Side-chain changes in a minibinder against a Corynebacterium UDP-N-acetylglucosamine kinase

The target was UDP-N-acetylglucosamine kinase from Corynebacterium, or possibly one domain of it. The site was a largely helical surface on which leucine- and alanine-rich patches lay among acidic residues and loops.

Target sequence: MTALSPQDFATTDEQKRTMLDTAWDLVSADQVPADEPVLTYVSAQSAAGKSHMVSRLQRTRPGVVVDSDEIRLLHPRLDEIVDADEMRMDVLSNEPVGFVFAGILERCRENRFNVYLENTLTNTATVKRTVCDFVADGYSIVVELVSTAGEVSRLGIAQRYFAQKQLGLPFPRWTSIAGHDRGYNAVPDAILPLDDAIDTFHVWHDGERVGTFTSAEEARASLLRFRQLAGAHGNASFQAELRATLPHIATLAACSEKVRPLYDYLKGLSKETRR

The starting binder had 63 residues, with two helices joined by a loop: MTERQQRELQFKKNLTFNEYFNKFHDSGKEAGVKSTEKFPELFDQFIKEVREALEAFIEEYEQ

Folding the sequences together gives this model.
Amino acid sequence: MTALSPQDFATTDEQKRTMLDTAWDLVSADQVPADEPVLTYVSAQSAAGKSHMVSRLQRTRPGVVVDSDEIRLLHPRLDEIVDADEMRMDVLSNEPVGFVFAGILERCRENRFNVYLENTLTNTATVKRTVCDFVADGYSIVVELVSTAGEVSRLGIAQRYFAQKQLGLPFPRWTSIAGHDRGYNAVPDAILPLDDAIDTFHVWHDGERVGTFTSAEEARASLLRFRQLAGAHGNASFQAELRATLPHIATLAACSEKVRPLYDYLKGLSKETRR
Amino acid sequence: MTERQQRELQFKKNLTFNEYFNKFHDSGKEAGVKSTEKFPELFDQFIKEVREALEAFIEEYEQ
């Protein structure tokens, strides 16, 4: 029996166009052209607070947020996908996403809207192509790096997943530890080949901009340094969040082999092991 | 409800969840280490507020 793939949930050209038009209506509302438009990448691992960072940046620089995970929610066959395998929704919904994503970006450039992209930057060729298109249309390119420690973002996966399940959201977002860790480990190095393509790197720690760089190497060093500090600073606050989260995830872990490894990891970080 | 309306509703639910999830984390930071015992109450309030906002969206689309 062949495993399901995104092509099993393929969409027609009309469906893709409808997805694009719907997404555009939703993301472009109330946006205005910028005289000096900026493409901003917010880069971090899953559940590291990228959307929170975008919200903060939006307060002073309004712009269109383009997020493939949000686009997936517009898939016309999403109910079929979730019925087939909820935990693989992010993979199985991918067939139309590239078309919609590229279409939104093109419309943003045509309108000179500021743009925010949440991305790990690991697909160097795709990022360079996107940057090239935006630079050709007069955009400045900025990368915002979020220094969330791995322990914090792994807890964030559990918090987000449980909260979405408790709220009855039909498509709760799941990321495995392995998926999280691939992004976590890759983000610092992913910017190195982009050094010449990016105008400015900013590093953020605990909601504050702690560094501004034109060198990818210096930005990487700063990111790694503050990831270390983030772990040290999170002990009491981290433990409070962990205590609030563990009982809820325990219930889900009892019924799910996919949730259990994350639960076991988080349980091992609890106060029971830190007397 | 049309297919488009269903997809728009799902999209808006995600945005609303993210907005309140961010506020919940901001409230936790303001409470700081000194108020760790308040964290379960902050989480419960976050869930309550999101649920109320989502119910309003559903009522709007069911008309």

All structures and effects on binding described here came from computational prediction, and none from laboratory measurement.

The first round combined p.His25Asn + p.Thr36Tyr + p.Ile47Tyr. Binder His25 had grazed target Gln159 and Glu241, Thr36 had rested on target Ala240, and Ile47 on target Ala163, Gln166 and Leu167. Introduced together, the changes compromised predicted affinity, and the starting design remained the current lead. Asn25 still grazed Gln159 and Tyr36 kept Ala240, but Tyr47 lost Ala163, and salt bridges to target Asp79 and Asp206 disappeared. The bulky rings may have altered how the helices sat, although no single change could be blamed.

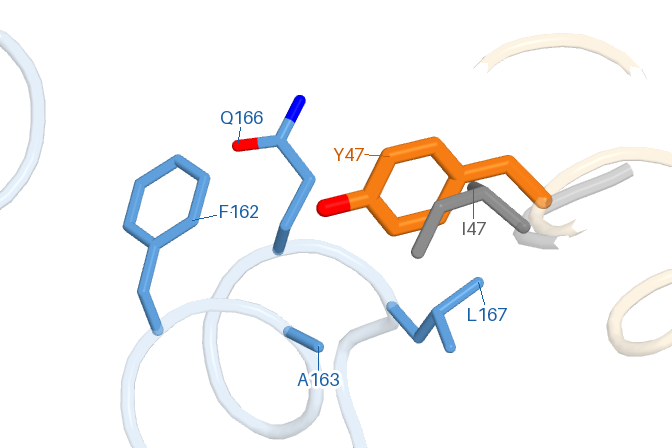
The change p.Ile47Tyr, with the old side chain gray, the new one orange, and target Phe162, Ala163, Gln166 and Leu167 blue. Throughout, dashed lines are the polar contacts of just the one model drawn; only those that persist from model to model count as bonds in the text.

Round two made p.Pro40Asn in the second helix, where the proline had no stable contact with the target. The modelled interface was plausibly far more stable, and this variant became the current lead. Asn40 only brushed target Ala244, but binder Thr36 now met that alanine, Lys34 reached target Ala236, and the Val33 backbone hydrogen-bonded to target Ser237. Proline restricts the backbone and lacks an amide hydrogen, so its removal probably let the helix and preceding loop settle against the target.

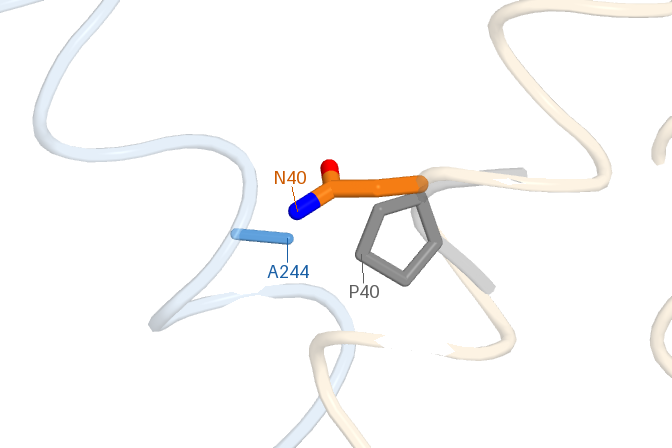
The change p.Pro40Asn beside target Ala244.

Round three applied p.Lys34His to the loop residue lying against target Ala236. The predicted affinity class was unaltered, and the change was not kept. His34 merely skimmed target Ala240, while binder Phe39 gained contact with target Gln159, suggesting that the lysine contact was minor or readily offset.

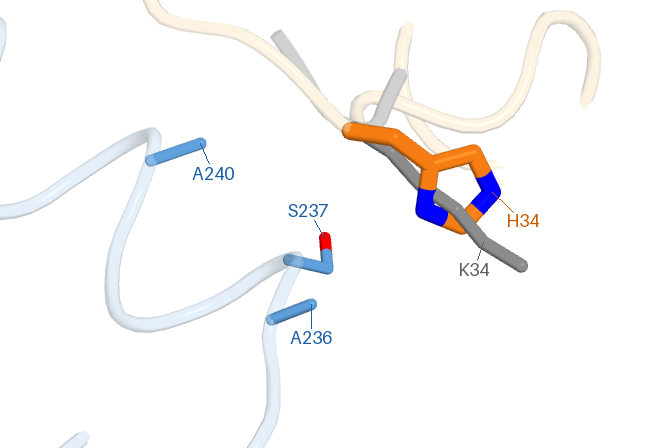
The change p.Lys34His with target Ala236, Ser237 and Ala240.

Round four brought p.Gln10Thr + p.Asn14His + p.Gly28Val. Binder Gln10 had touched target Phe171 and Asn14 target Leu73, while Gly28 had no consistent partner. The set improved predicted affinity and was carried forward. Thr10 met both Leu73 and Phe171, His14 added target Leu169 and a hydrogen bond to the backbone of target Pro170, and Val28 lightly touched target Glu241. Fuller coverage of this nonpolar patch may have helped, as may replacing a flexible helical glycine, but the contributions were not separated.

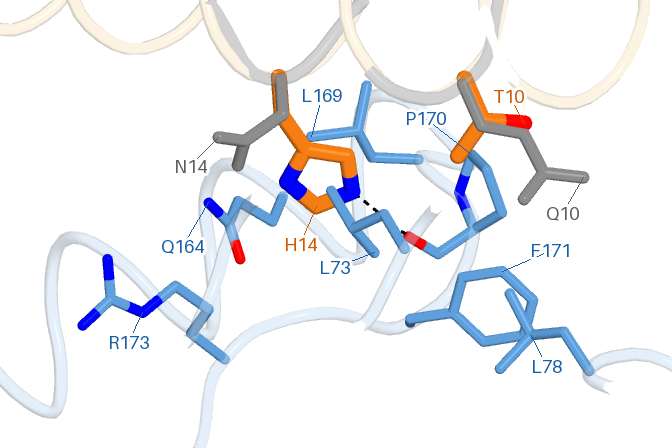
The changes p.Gln10Thr + p.Asn14His among target Leu73, Leu169, Pro170 and Phe171.

In round five, p.Phe39Tyr added a hydroxyl to a ring lying against target Glu241 and Ala244. The computed interface was plausibly as stable as before, and the current lead stood. Tyr39 kept those contacts and hydrogen-bonded to target Gln159, a gain that perhaps only repaid the cost of stripping water from the hydroxyl.

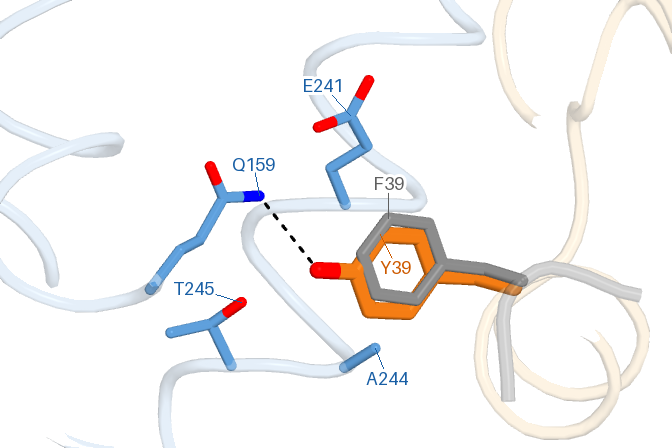
The change p.Phe39Tyr near target Gln159, Glu241 and Ala244.

Round six tested p.Arg4Gln + p.Phe21Asn + p.Asp26Gln. Binder Arg4 had touched target Thr22 and formed a salt bridge with target Asp25, Phe21 had covered target Gln159 and Arg160, and Asp26 had hydrogen-bonded to target His52. The predicted affinity class did not move, and the set was dropped. Gln4 hydrogen-bonded to Thr22 and Gln26 to His52, while Asn21 lost touch with the target. The contacts did not explain why the losses cost so little.

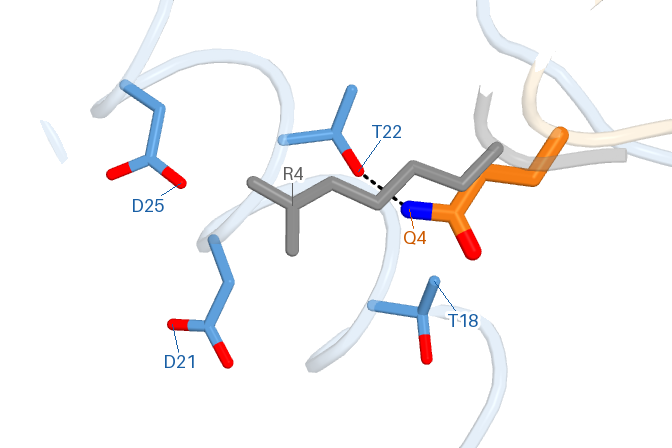
The change p.Arg4Gln with target Thr22 and Asp25.

Round seven paired p.Arg4Lys + p.Asn22Tyr, replacing the arginine bridged to target Asp25 and an asparagine resting on target His52. Predicted affinity was conserved, and neither change was retained. Lys4 preserved the bridge, Tyr22 reached target Gly49 as well as His52, and binder Asp26 gained a salt bridge to target Arg56. These additions may have been too exposed to water to count for much.

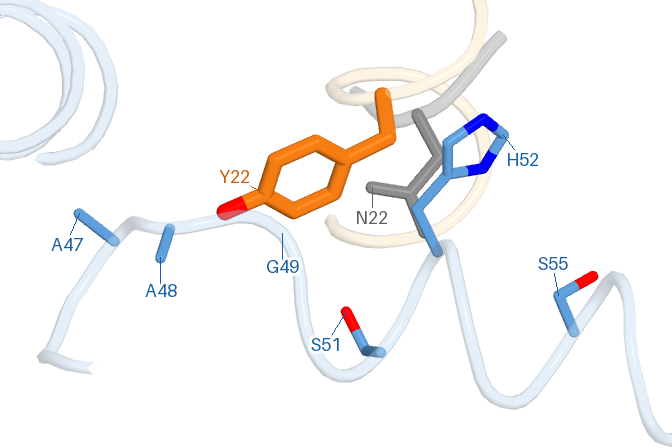
The change p.Asn22Tyr beside target Gly49, Ser51 and His52.

Round eight made p.Arg51Met at a position contacting target Leu167. The modelled interface appeared about as stable, leaving the current lead in place. Met51 held the same contact, which presumably needed only an aliphatic chain and no charge.

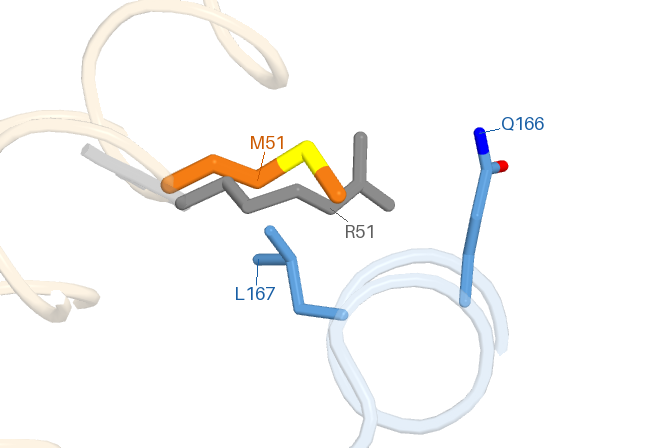
The change p.Arg51Met with target Gln166 and Leu167.

Round nine combined p.Glu8Gln + p.Thr10Gly + p.Asn22Met. Binder Glu8 had lain against target Leu26, Thr10 against target Leu73 and Phe171, and Asn22 against target His52. The predicted affinity class was severely compromised, and the variant was discarded. Met22 stayed on His52, but the binder shifted: Gly10 made no lasting contact, Gln8 moved onto target Leu73, Pro170 and Phe171, and Arg4 lost its bridge to target Asp25. Glycine may have vacated the patch and loosened the helix, though it was not tested alone.

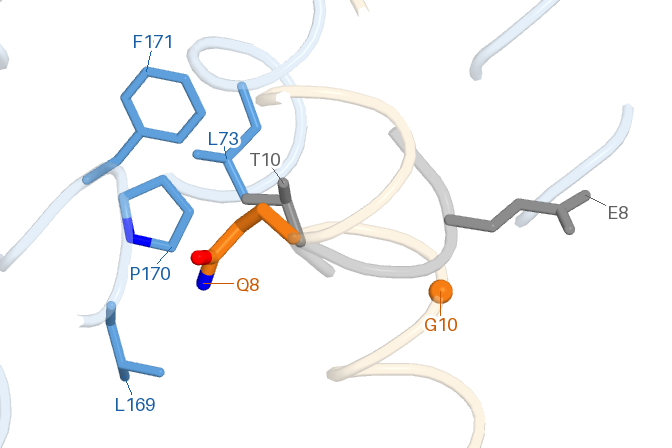
The changes p.Glu8Gln + p.Thr10Gly near target Leu73, Pro170 and Phe171, with the old binder superimposed on the new pose.

Round ten introduced p.His14Tyr + p.Val28Asp + p.Phe43Leu. Binder His14 had engaged target Leu73, Leu169 and Pro170, Val28 had grazed target Glu241, and Phe43 had covered target Phe162 and Ala163. These changes gave a lower predicted affinity and were not kept. Tyr14 retained the leucines but moved its hydrogen bond to the backbone of target Phe171, Leu43 fell out of contact, and Asp28 sat close to Glu241. Repulsion between those carboxylates was a likely contributor, although not an isolated one.

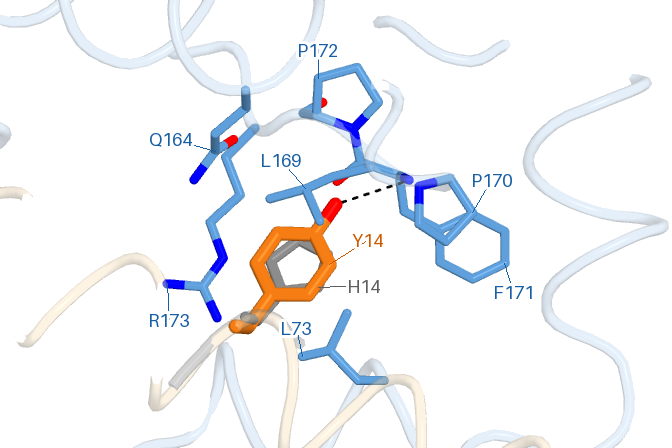
The change p.His14Tyr among target Leu73, Leu169, Pro170 and Phe171.

Round eleven tested p.Val50Ala + p.Phe57Leu. Binder Val50 had touched target Leu167, whereas Phe57 had no regular target partner. The computed interface was plausibly more stable, and both changes entered the current lead. Ala50 still met Leu167 and Leu57 remained out of contact, but binder Leu54 now reached target Leu167 and Leu169. Smaller side chains may have let the helix approach more closely, and alanine favors helical structure, but neither change could be credited alone.

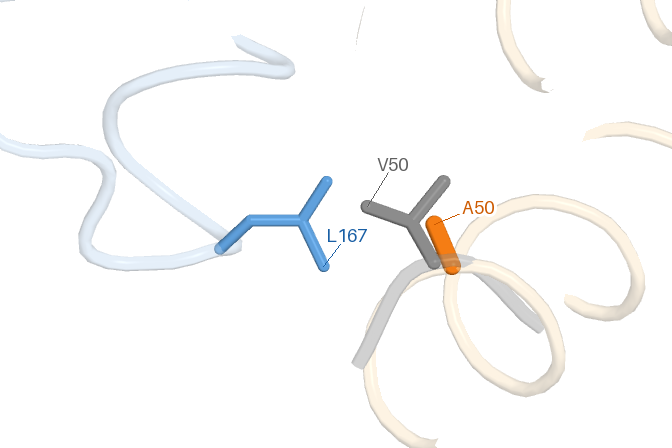
The change p.Val50Ala beside target Leu167.

Round twelve brought p.Arg7Leu + p.Lys29Thr + p.Phe43Thr. Binder Arg7 had touched target Leu74, hydrogen-bonded to the target backbone at His75 and Pro76, and paired with target Asp79. Lys29 had bridged to target Asp206, and Phe43 had covered target Phe162 and Ala163. The predicted affinity class was unaltered, so the current lead stayed. Leu7 kept only Leu74, and both threonines were disengaged. The lost contacts apparently contributed less than their appearance suggested.

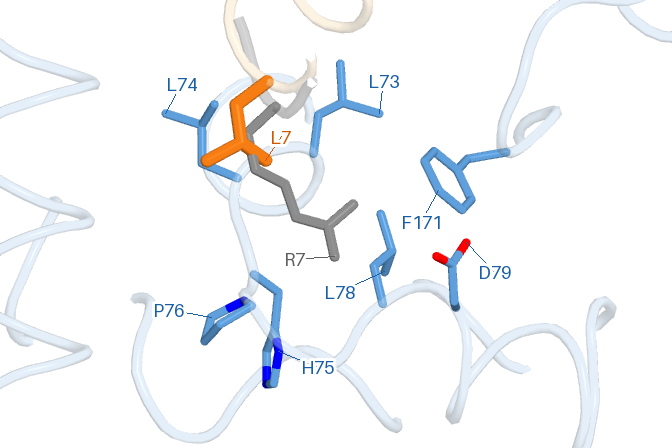
The change p.Arg7Leu with target Leu74, His75, Pro76 and Asp79.

In round thirteen, p.Glu3Ile + p.Lys34Glu altered a residue skimming target Pro76 and another resting on target Ala236. The pair conserved predicted affinity and was not adopted. Both new side chains kept the old contacts, implying that charge mattered little at either position.

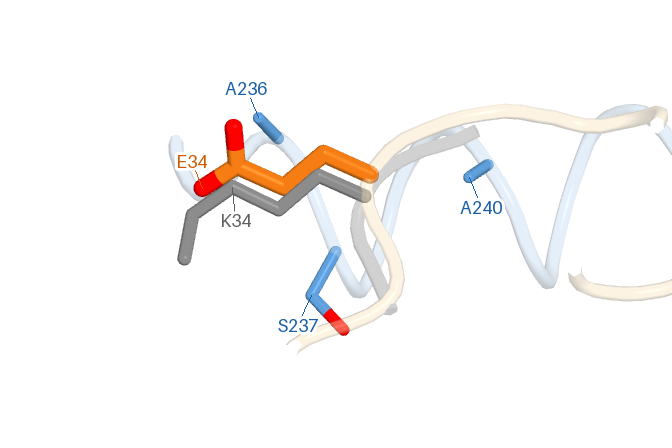
The change p.Lys34Glu near target Ala236, Ser237 and Ala240.

Round fourteen made p.Arg7Thr + p.Ile47Val. The arginine had engaged target Leu74, His75, Pro76 and Asp79, and the isoleucine target Gln166 and Leu167. The modelled interface was plausibly as stable as before, and the current lead held. Thr7 retained only Leu74 and Val47 scarcely reached its partners, again suggesting that the arginine's polar contacts were dispensable.

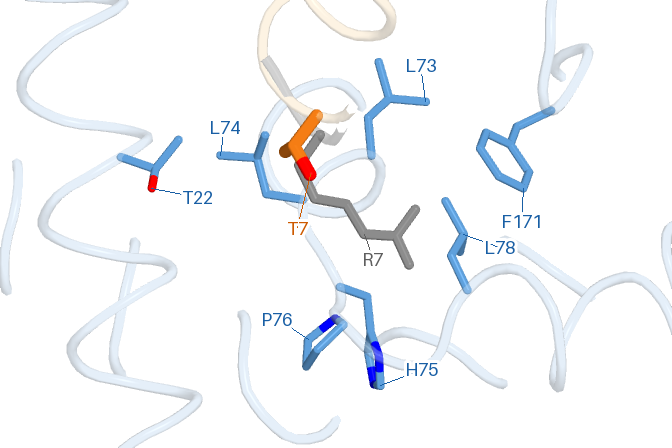
The change p.Arg7Thr beside target Leu74, His75 and Pro76.

Round fifteen repeated p.Phe39Tyr on the current lead, whose phenylalanine still lay against target Glu241 and Ala244. The predicted affinity class was unchanged, and phenylalanine was retained. The hydrogen bond to target Gln159 reappeared, seemingly with no net benefit.

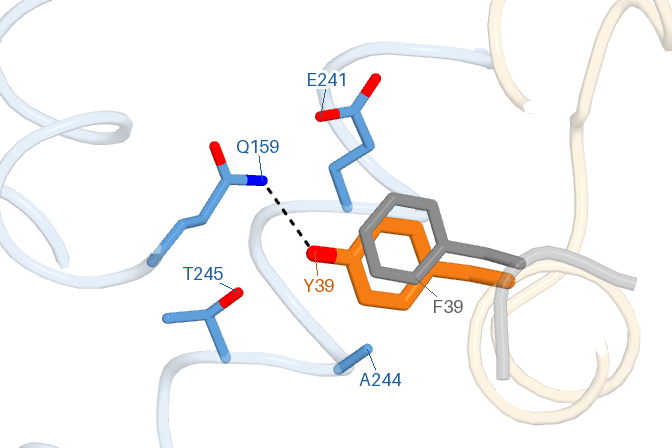
The change p.Phe39Tyr with target Gln159, Glu241 and Ala244.

Round sixteen combined p.Thr10Val + p.Phe39Tyr. Binder Thr10 had contacted target Leu73, Pro170 and Phe171, and Phe39 target Glu241 and Ala244. Predicted affinity was conserved, and the pair was set aside. Tyr39 again bonded to target Gln159, while Val10 kept the threonine's partners, suggesting that shape mattered more there than the hydroxyl.

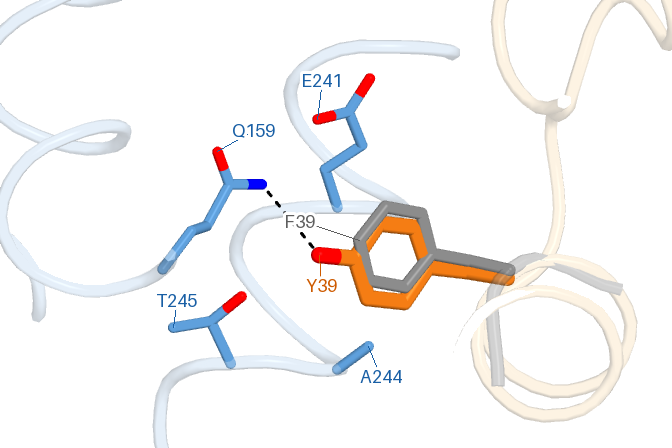
The change p.Phe39Tyr among target Gln159, Glu241, Ala244 and Thr245.

Round seventeen tested p.Arg4Lys alone, where the arginine had touched target Thr22 and bridged to target Asp25. The computed interface seemed about as stable, and arginine was kept. Lys4 lay against target Thr18 and Thr22 without the bridge, which was therefore probably of little value.

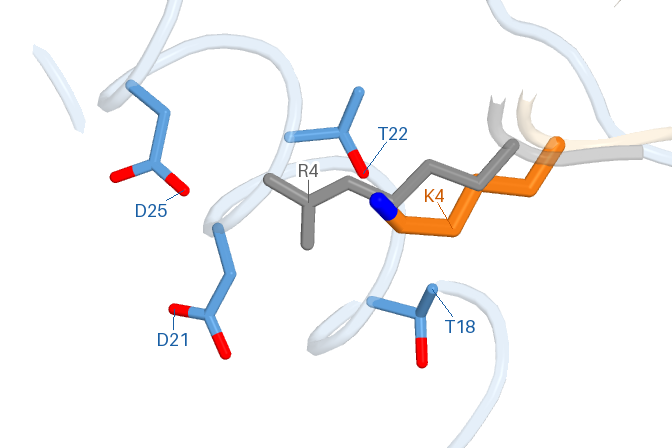
The change p.Arg4Lys with target Thr18, Thr22 and Asp25.

The best design overall was that of round eleven, which carried p.Gln10Thr + p.Asn14His + p.Gly28Val + p.Pro40Asn + p.Val50Ala + p.Phe57Leu. Its interface was modelled with confidence, and its predicted binding was far better than that of the starting design.

Final sequence: MTERQQRELTFKKHLTFNEYFNKFHDSVKEAGVKSTEKFNELFDQFIKEAREALEALIEEYEQ

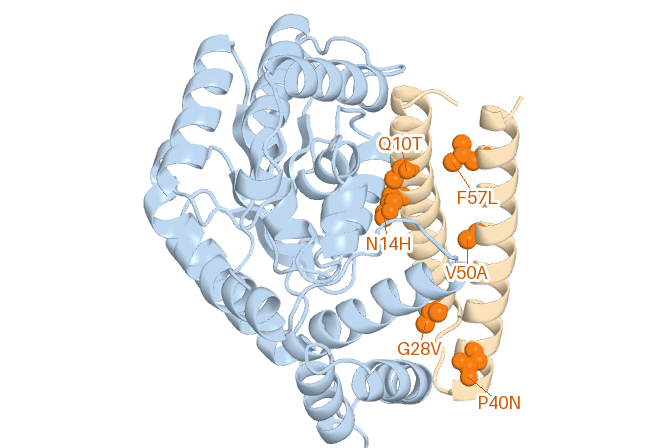
The whole final complex, with the target pale blue, the binder pale orange and side chains differing from the start as orange spheres.

Taken together, the predictions favored a binder that fitted closely over the target's nonpolar patches. On the first helix, this meant a small branched side chain, threonine or valine, at position 10 and histidine at 14, facing target Leu73 and the target loop from Leu169 to Phe171, accompanied by valine at 28. Binder Phe11, against target Leu26, Glu70 and Leu74, and Phe17, against target Ala163, Leu167 and their neighbors, appeared central but were never varied. On the second helix, the clearest preference was for asparagine over proline at 40. Either phenylalanine or tyrosine served at 39, and alanine at 50 with leucine at 57 was favored, with Leu54 lying against target Leu167 and Leu169.

The predictions were largely indifferent to charge at binder positions 4, 7, 29, 34 and 51. Besides proline at 40, the features to avoid, each inferred only from combined changes, were glycine at 10, an acidic residue at 28 beside target Glu241, and bulky rings at 36 and 47.